# Design review: a nanobody against a Hirschia MerR-family transcriptional regulator

The nanobody covers a mostly helical surface on a MerR-family transcriptional regulator from Hirschia. Glutamates and arginines make one part of this surface highly charged, while the rest mixes glutamines with leucine, methionine and tyrosine. Every structure and outcome here is computed, and none is measured.

Target sequence: MRSYSIGELAKEFEVTPRALRFYEDKDLLHPTRNGMHRVYSYKDRGRLQLILQGKNIGFSLAEIRELLDVYNLEGPRVQMERMLERYQDQVKKLEKQRRDIDGALVQIKEHMKAINDHLAKPSKEVLLQERDRIFKNAEAAE

Starting nanobody: QVQLVESGGGLVQAEGSLRLSCLVSGDIGMFYILGWYRQAPGKQREFVARINFFGNIKYADSVRGRFTISKDNSKKTLYLQMGSLQPEDTAVYYCRLDGEDEYWGQGTQVTVSS

A model of the two together, with the target as the first chain:
């Protein structure tokens, strides 16, 4: 039966061993022990894949835990149907977030333009100095 | 029982393209990782690319931007589209299933002439 050390999983999924211990502490991974060493099963590797995918698309740890529970408790078809439902909900959340980000970008760009327009104006002190220089040059010419 | 059968290898000129296929038979479950590895003469077998059930993809640095891994679930086939091929890409390419058990295909030869 295929099993994995913490180092093997960490390297394969490009995560730290600390991250794997963190997921165990949060009851998301359930390795067994061989002495002092953690032993991860194929099932644990599957759970890690689901954890990382959930994080990648913006699920909270609580949402990831619920998906993992469905994976472990229901038959394969019911599991797939529940995952599809949760992914559909996440699409709606991400689409709303995208619209919010687009709106924020418009506002930021408008504020940047206003700031740039303000900074393009000379300071009152610089304007007074330039006015005085012009008047001095005009008097010298006369 | 899981079987992996590669095809699509052959002789190609430098800068050419090839598409490798790997037909996957049997029940492979949900949390598999499918991938391509290669072995040049006198060298160790090395990772090329992999794709998991969710479609997450990783490439070796040496092939990034030139090779594209994909899968077609309806045809139960894993693909490797290889572009901008160079003589150093010459190797036997192996399909790998890293599932509940580990499975390898018999390999397909890719030879890139200069």
């Amino acid at each position: 039966m295929r099993s994995y050390s913490i180092g093997e999983l960490a390297k394969e999924f490009e995560v730290t061993p600390r991250a794997l211990r963190f997921y165990e502490d949060k009851d998301l991974l359930h390795p067994t022990r061989n002495g002092m060493h953690r032993v991860y099963s194929y099932k644990d590797r599957g759970r890690l894949q689901l954890i990382l995918q959930g994080k990648n698309i913006g699920f909270s740890l609580a949402e990831i835990r619920e998906l993992l529970d469905v994976y472990n408790l229901e038959g394969p078809r019911v599991q797939m149907e529940r995952m599809l439902e949760r992914y559909q909900d996440q699409v709606k959340k991400l689409e709303k977030q995208r619209r919010d980000i687009d709106g924020a970008l418009v506002q930021i760009k408008e504020h940047m333009k206003a700031i740039n327009d303000h900074l393009a104006k000379p300071s009152k002190e610089v304007l007074l100095q330039e006015r005085d220089r012009i008047f001095k040059n005009a008097e010298a010419a006369e | 029982q899981v079987q992996l059968v590669e095809s699509g290898g052959g002789l190609v000129q430098a800068e050419g393209s090839l598409r490798l296929s790997c037909l996957v038979s049997g029940d492979i479950g949900m949390f598999y990782i499918l991938g391509w590895y290669r072995q040049a003469p006198g060298k160790q077998r090395e990772f090329v690319a992999r794709i998991n059930f969710f479609g997450n993809i990783k490439y070796a640095d040496s092939v990034r931007g030139r090779f594209t891994i994909s899968k077609d679930n309806s045809k139960k086939t894993l693909y490797l589209q290889m572009g901008s091929l160079q003589p150093e890409d010459t190797a036997v390419y192996y399909c790998r299933l890293d599932g509940e058990d580990e499975y390898w295909g018999q390999g397909t030869q890719v030879t890139v002439s200069s």

Numbering is sequential along each chain and follows no antibody scheme. At the start, the binder's M30, F31 and I33 in CDR1 and F53 and F54 in CDR2 supply hydrophobic packing. Its K58 forms a salt bridge with target E14, and its D98, in CDR3, pairs with target R2 and R45. Each trial modifies the incumbent, the best design so far.

Trial 1. F31L, I33T and G99D bring a large predicted loss in complex formation. In the incumbent, binder F31 rests against target G46 and Y71, I33 meets target F13 and R45, and G99 only grazes the surface. The variant cannot be placed reliably. Shrinking the hydrophobic side chains may be the cost, but the swaps cannot be judged separately.

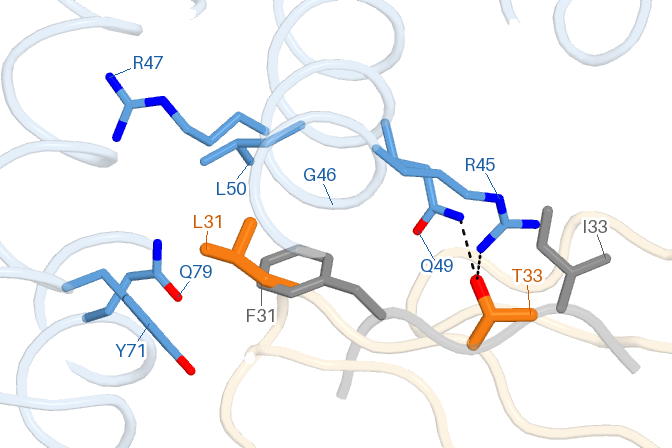
F31L and I33T near target R45, G46 and Y71, with old side chains in gray, new ones in orange and target residues in blue. These views use one predicted model apiece and draw its polar contacts as dashes; the text counts only contacts that most of the models share.

Trial 2. The F54L mutant looks like an improvement in the model and becomes the incumbent. Leucine keeps the ring's packing against target L50 and Q53 but gives up Q49 and M83. Elsewhere, binder R50 gains a salt bridge to target E12, and binder M30 moves from target M80 and M83 to Y71. The benefit may come from this wider resettling.

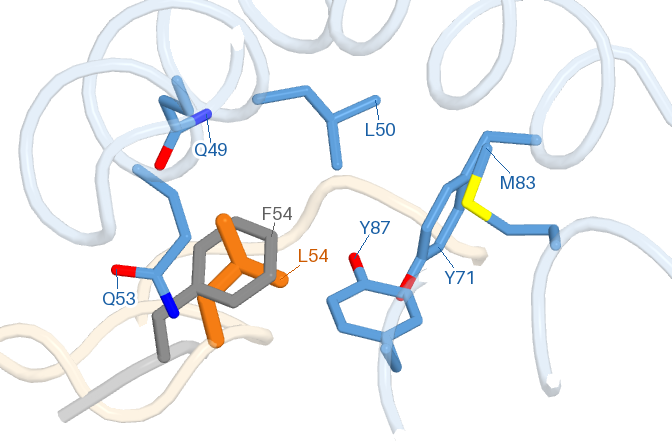
F54L beside target Q49, L50, Q53 and M83.

Trial 3. Following N56T, G99V and D101E, the complex shows badly impaired predicted binding. The original binder residues are all marginal: N56 brushes target Q53, and G99 and D101 lie near target R2. No dependable pose emerges, and such light contacts do not explain the loss.

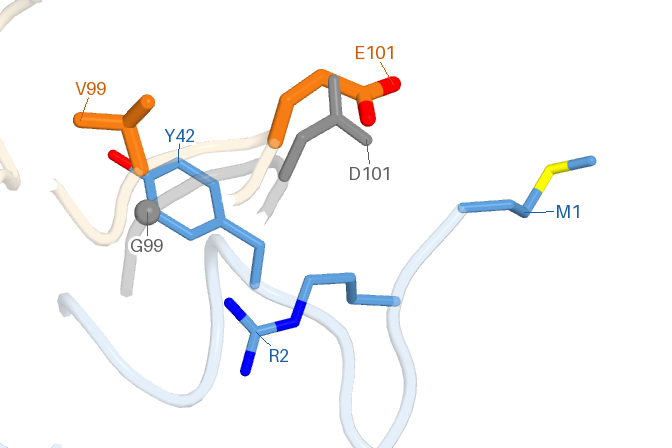
G99V and D101E near target M1, R2 and Y42.

Trial 4. For F31E, Y32L and K58R, the computed consequence is a large loss. Binder F31 lies against target Y42, K43, G46 and Y71 in the incumbent, Y32 hardly reaches the target, and K58 pairs with target E14. The variant's placement is uncertain. Putting a charge where a ring packs is a plausible cause, though the other swaps may contribute.

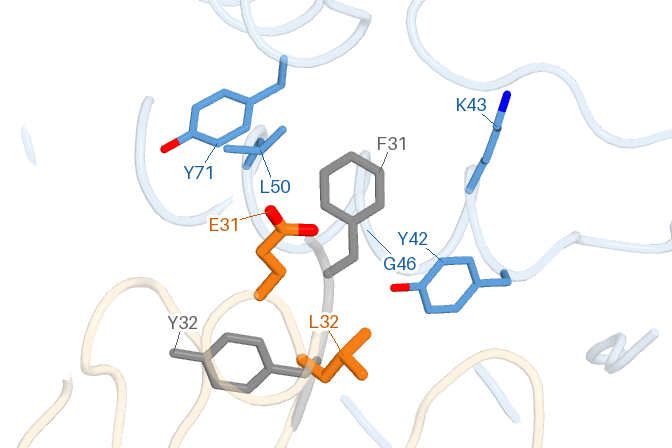
F31E and Y32L laid onto the incumbent's pose, near target Y42, K43, G46 and Y71.

Trial 5. The mutant carrying L54Y, D98F and D101E looks like a long step backward in the model. It has no trustworthy pose, so the fate of binder L54's packing against target L50 and Q53 is unknown. Phenylalanine cannot reproduce binder D98's salt bridges to target R2 and R45, which makes D98F a reasonable but unproven suspect.

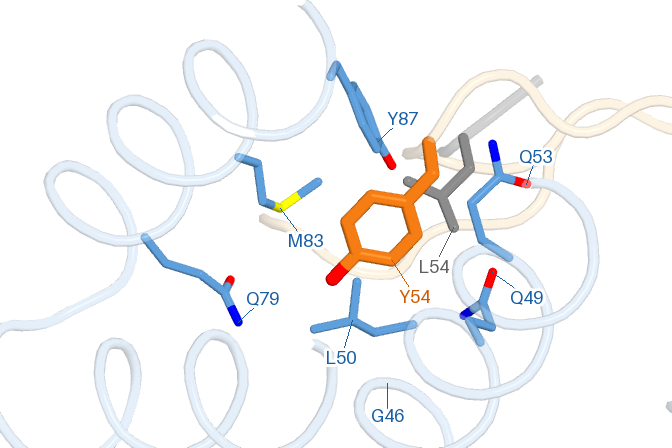
L54Y among target Q49, L50, Q53, M83 and Y87.

Trial 6. Following F53P, predicted binding is severely impaired. Binder F53 sits against target Q49, L50 and Y71, whereas the proline variant finds no clear position. Proline removes the aromatic surface and restricts the backbone, and either effect could unsettle CDR2.

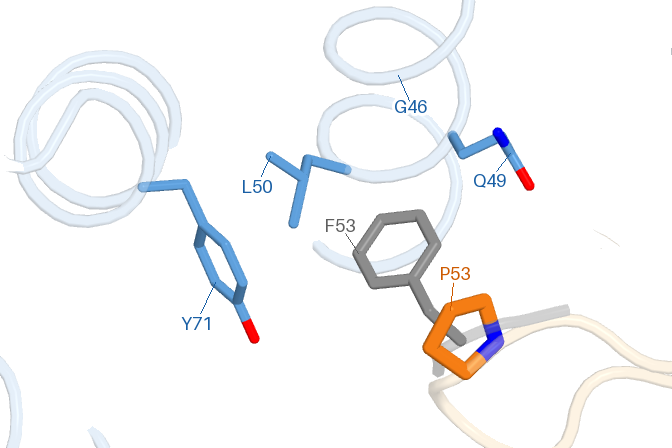
F53P laid onto the incumbent's pose, beside target Q49, L50 and Y71.

Trial 7. F31Y yields a predicted gain in complex formation and joins F54L in the incumbent. Tyrosine preserves the backbone hydrogen bond to target Y42 and the packing against Y42, K43 and G46, while losing Y71. Its hydroxyl has no evident partner in this pose, so the contacts leave the gain unexplained.

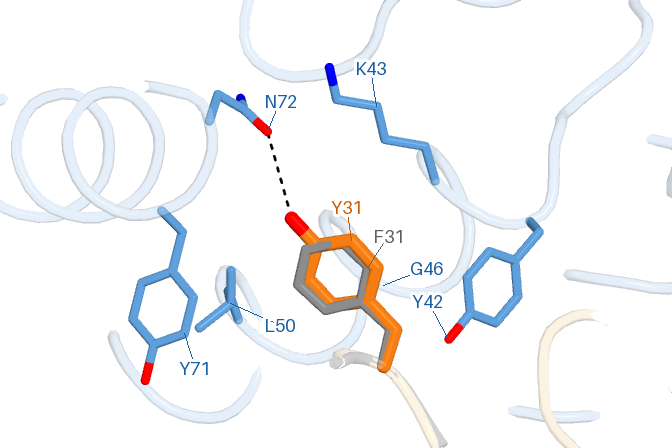
F31Y beside target Y42, K43, G46 and Y71.

Trial 8. Honestly, the mutant combining I33L, F53W and L54F looks like a major predicted improvement, and all three swaps carry forward. Binder L33 keeps target F13 and R45 and trades Q49 for E12. W53 leaves target Q49, L50 and Y71 for M80 and M83, whose flexible, sulfur-bearing side chains suit a broad aromatic ring. The restored F54 covers target Q49, L50 and Q53. Binder Y31 now hydrogen-bonds to target Q79 and makes backbone hydrogen bonds with R45 and Q49. The loops appear to settle together, and no single swap can take the credit.

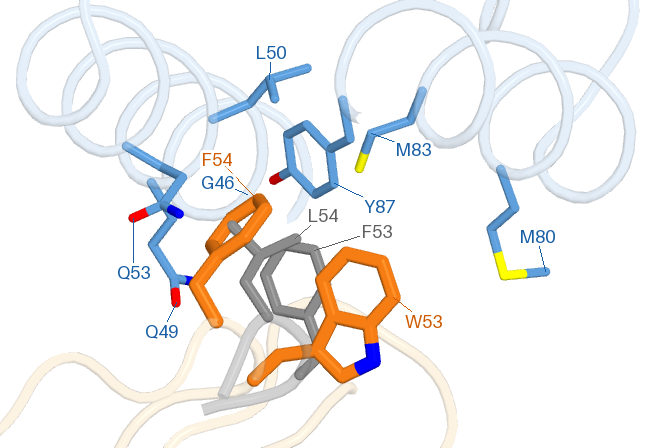
L54F and F53W among target Q49, L50, Q53, M80 and M83.

Trial 9. Following Y31F, the complex shows far weaker predicted binding. The swap removes only the hydroxyl, the group available to bond with target Q79, yet no reliable pose remains. Earlier incumbents tolerate phenylalanine here, so the current arrangement seems to depend more heavily on that hydroxyl.

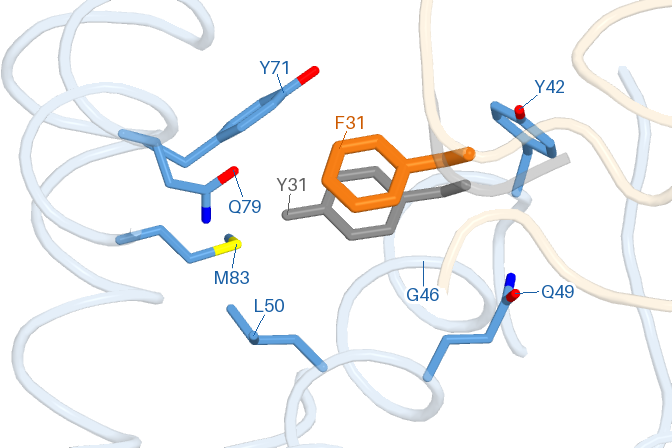
Y31F laid onto the incumbent's pose, near target G46, Q49 and Q79.

Trial 10. G99S brings a large computed loss. Binder G99 makes a backbone hydrogen bond with target R2, while serine merely skims R2, Y4 and Y42. Binder Y31 also loses its backbone bonds to target R45 and Q49, and L33 loses target E12. Even a small side chain here may shift the whole binder.

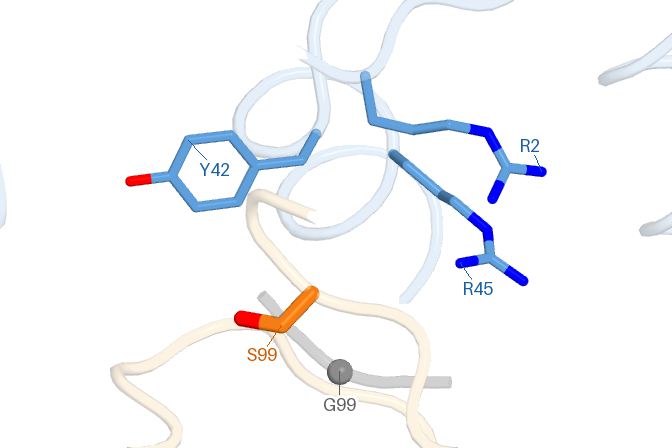
G99S beside target R2, Y42 and R45.

Trial 11. The F54I mutant looks like a big step backward in the model. Isoleucine holds target L50 and Q53 and reaches M83, but releases Q49. Again binder Y31 loses its backbone bonds to target R45 and Q49, suggesting that the ring helps keep neighboring CDR1 seated.

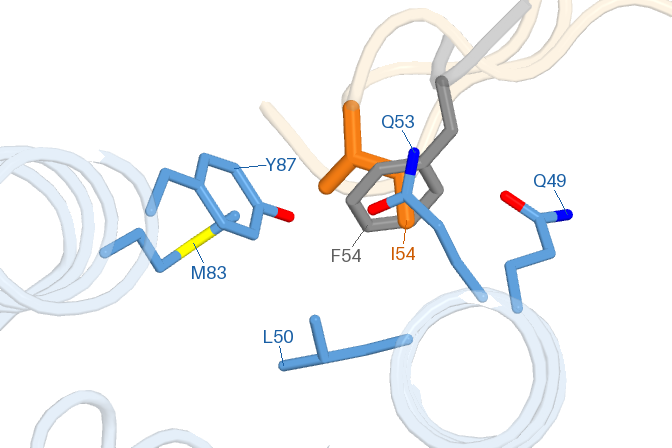
F54I among target Q49, L50, Q53 and M83.

Trial 12. Following F54L, predicted binding falls sharply. Leucine touches target Q49, L50 and Q53 just as phenylalanine does, but binder Y31 loses the same backbone bonds and L33 leaves target E12. This swap helps in trial 2, so its effect appears to depend on the binder's other residues, which now include Y31, L33 and W53.

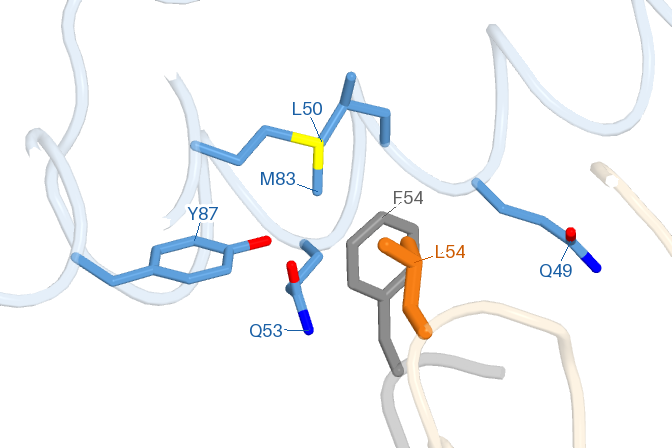
F54L near target Q49, L50, Q53 and Y87.

Trial 13. For Y31Q, F54M and K58R, the predicted consequence is a large loss. Binder Q31 keeps the backbone bonds and the packing against target G46 but misses Q79. M54 meets the same target residues as F54. R58 gains a salt bridge to target E12 and loses lysine's hydrogen bond to the backbone of target K11. Most contacts survive, so aromatic shape or the lost hydrogen bonds may matter, though no swap is isolated.

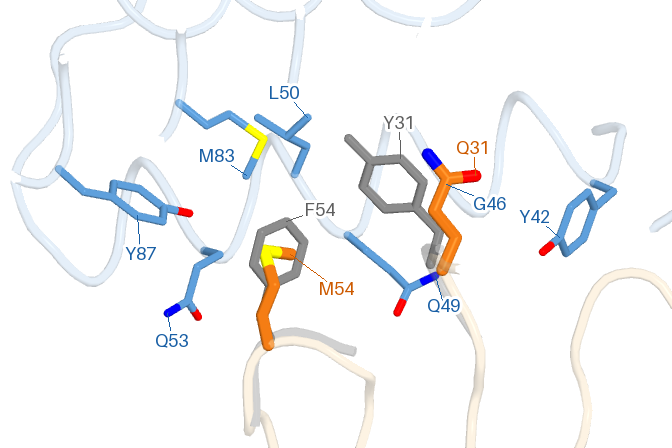
Y31Q and F54M near target G46, Q49, L50 and Q53.

Trial 14. The mutant with F54Q, G99A and D101E looks much worse in the model. It cannot be positioned with confidence. A polar amide replaces the binder ring lying against target L50, and alanine replaces the glycine bonded to target R2. Single swaps show both positions to be sensitive, so either could contribute.

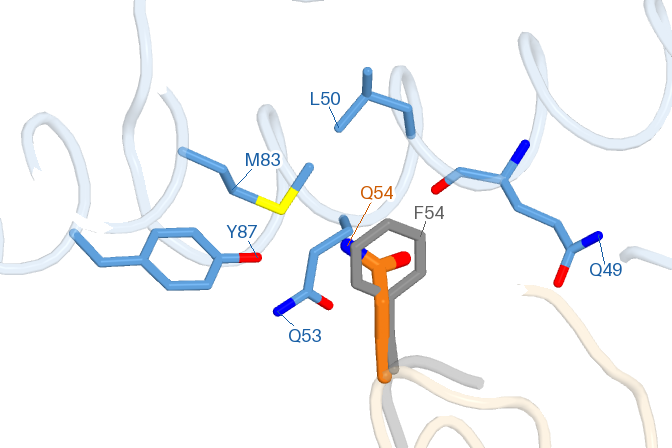
F54Q laid onto the incumbent's pose, beside target Q49, L50 and Q53.

Trial 15. Following Y31L, the complex shows greatly impaired predicted binding. No credible pose results. Leucine offers neither a flat ring to lie over target G46 nor a hydroxyl for target Q79, which probably accounts for the loss.

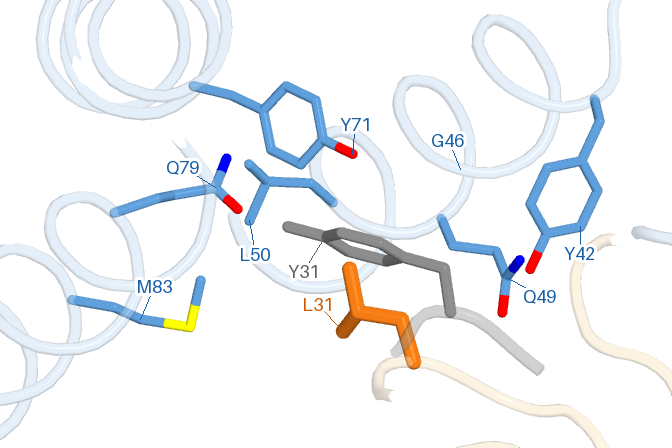
Y31L laid onto the incumbent's pose, near target G46, Q49 and Q79.

The best design overall comes from trial 8. It differs from the start by F31Y, I33L and F53W, with position 54 back at phenylalanine. Its interface is modelled with confidence, and it is predicted to bind far better than the starting nanobody.

Final nanobody: QVQLVESGGGLVQAEGSLRLSCLVSGDIGMYYLLGWYRQAPGKQREFVARINWFGNIKYADSVRGRFTISKDNSKKTLYLQMGSLQPEDTAVYYCRLDGEDEYWGQGTQVTVSS

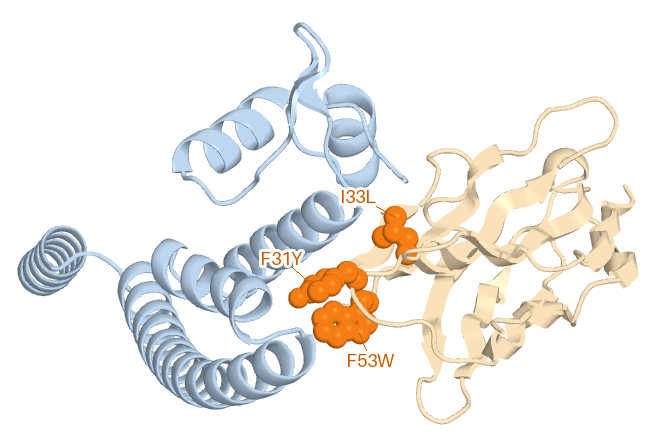
The final complex, with the target in pale blue, the binder in pale orange and side chains that differ from the start as orange spheres.

Against this target, the predictions favor a cluster of aromatic binder residues: tyrosine at 31 over target G46 and bonded to Q79, tryptophan at 53 against target M80 and M83, and phenylalanine at 54 across target Q49, L50 and Q53. Leucine at 33 adds packing against target E12, F13 and R45, although its value and that of W53 are seen only in combination.

On the charged surface, the favored design pairs binder D98 with target R2 and R45, and binder R50 with target E12, while binder K58 bonds to the target backbone at K11 and E12. None of these binder residues is tested alone. The predictions argue against a side chain at 99, proline at 53, and smaller or nonaromatic replacements at 31 and 54 once the cluster is in place. They also favor rechecking a swap whenever its neighbors change, since the preference at 54 reverses with its surroundings.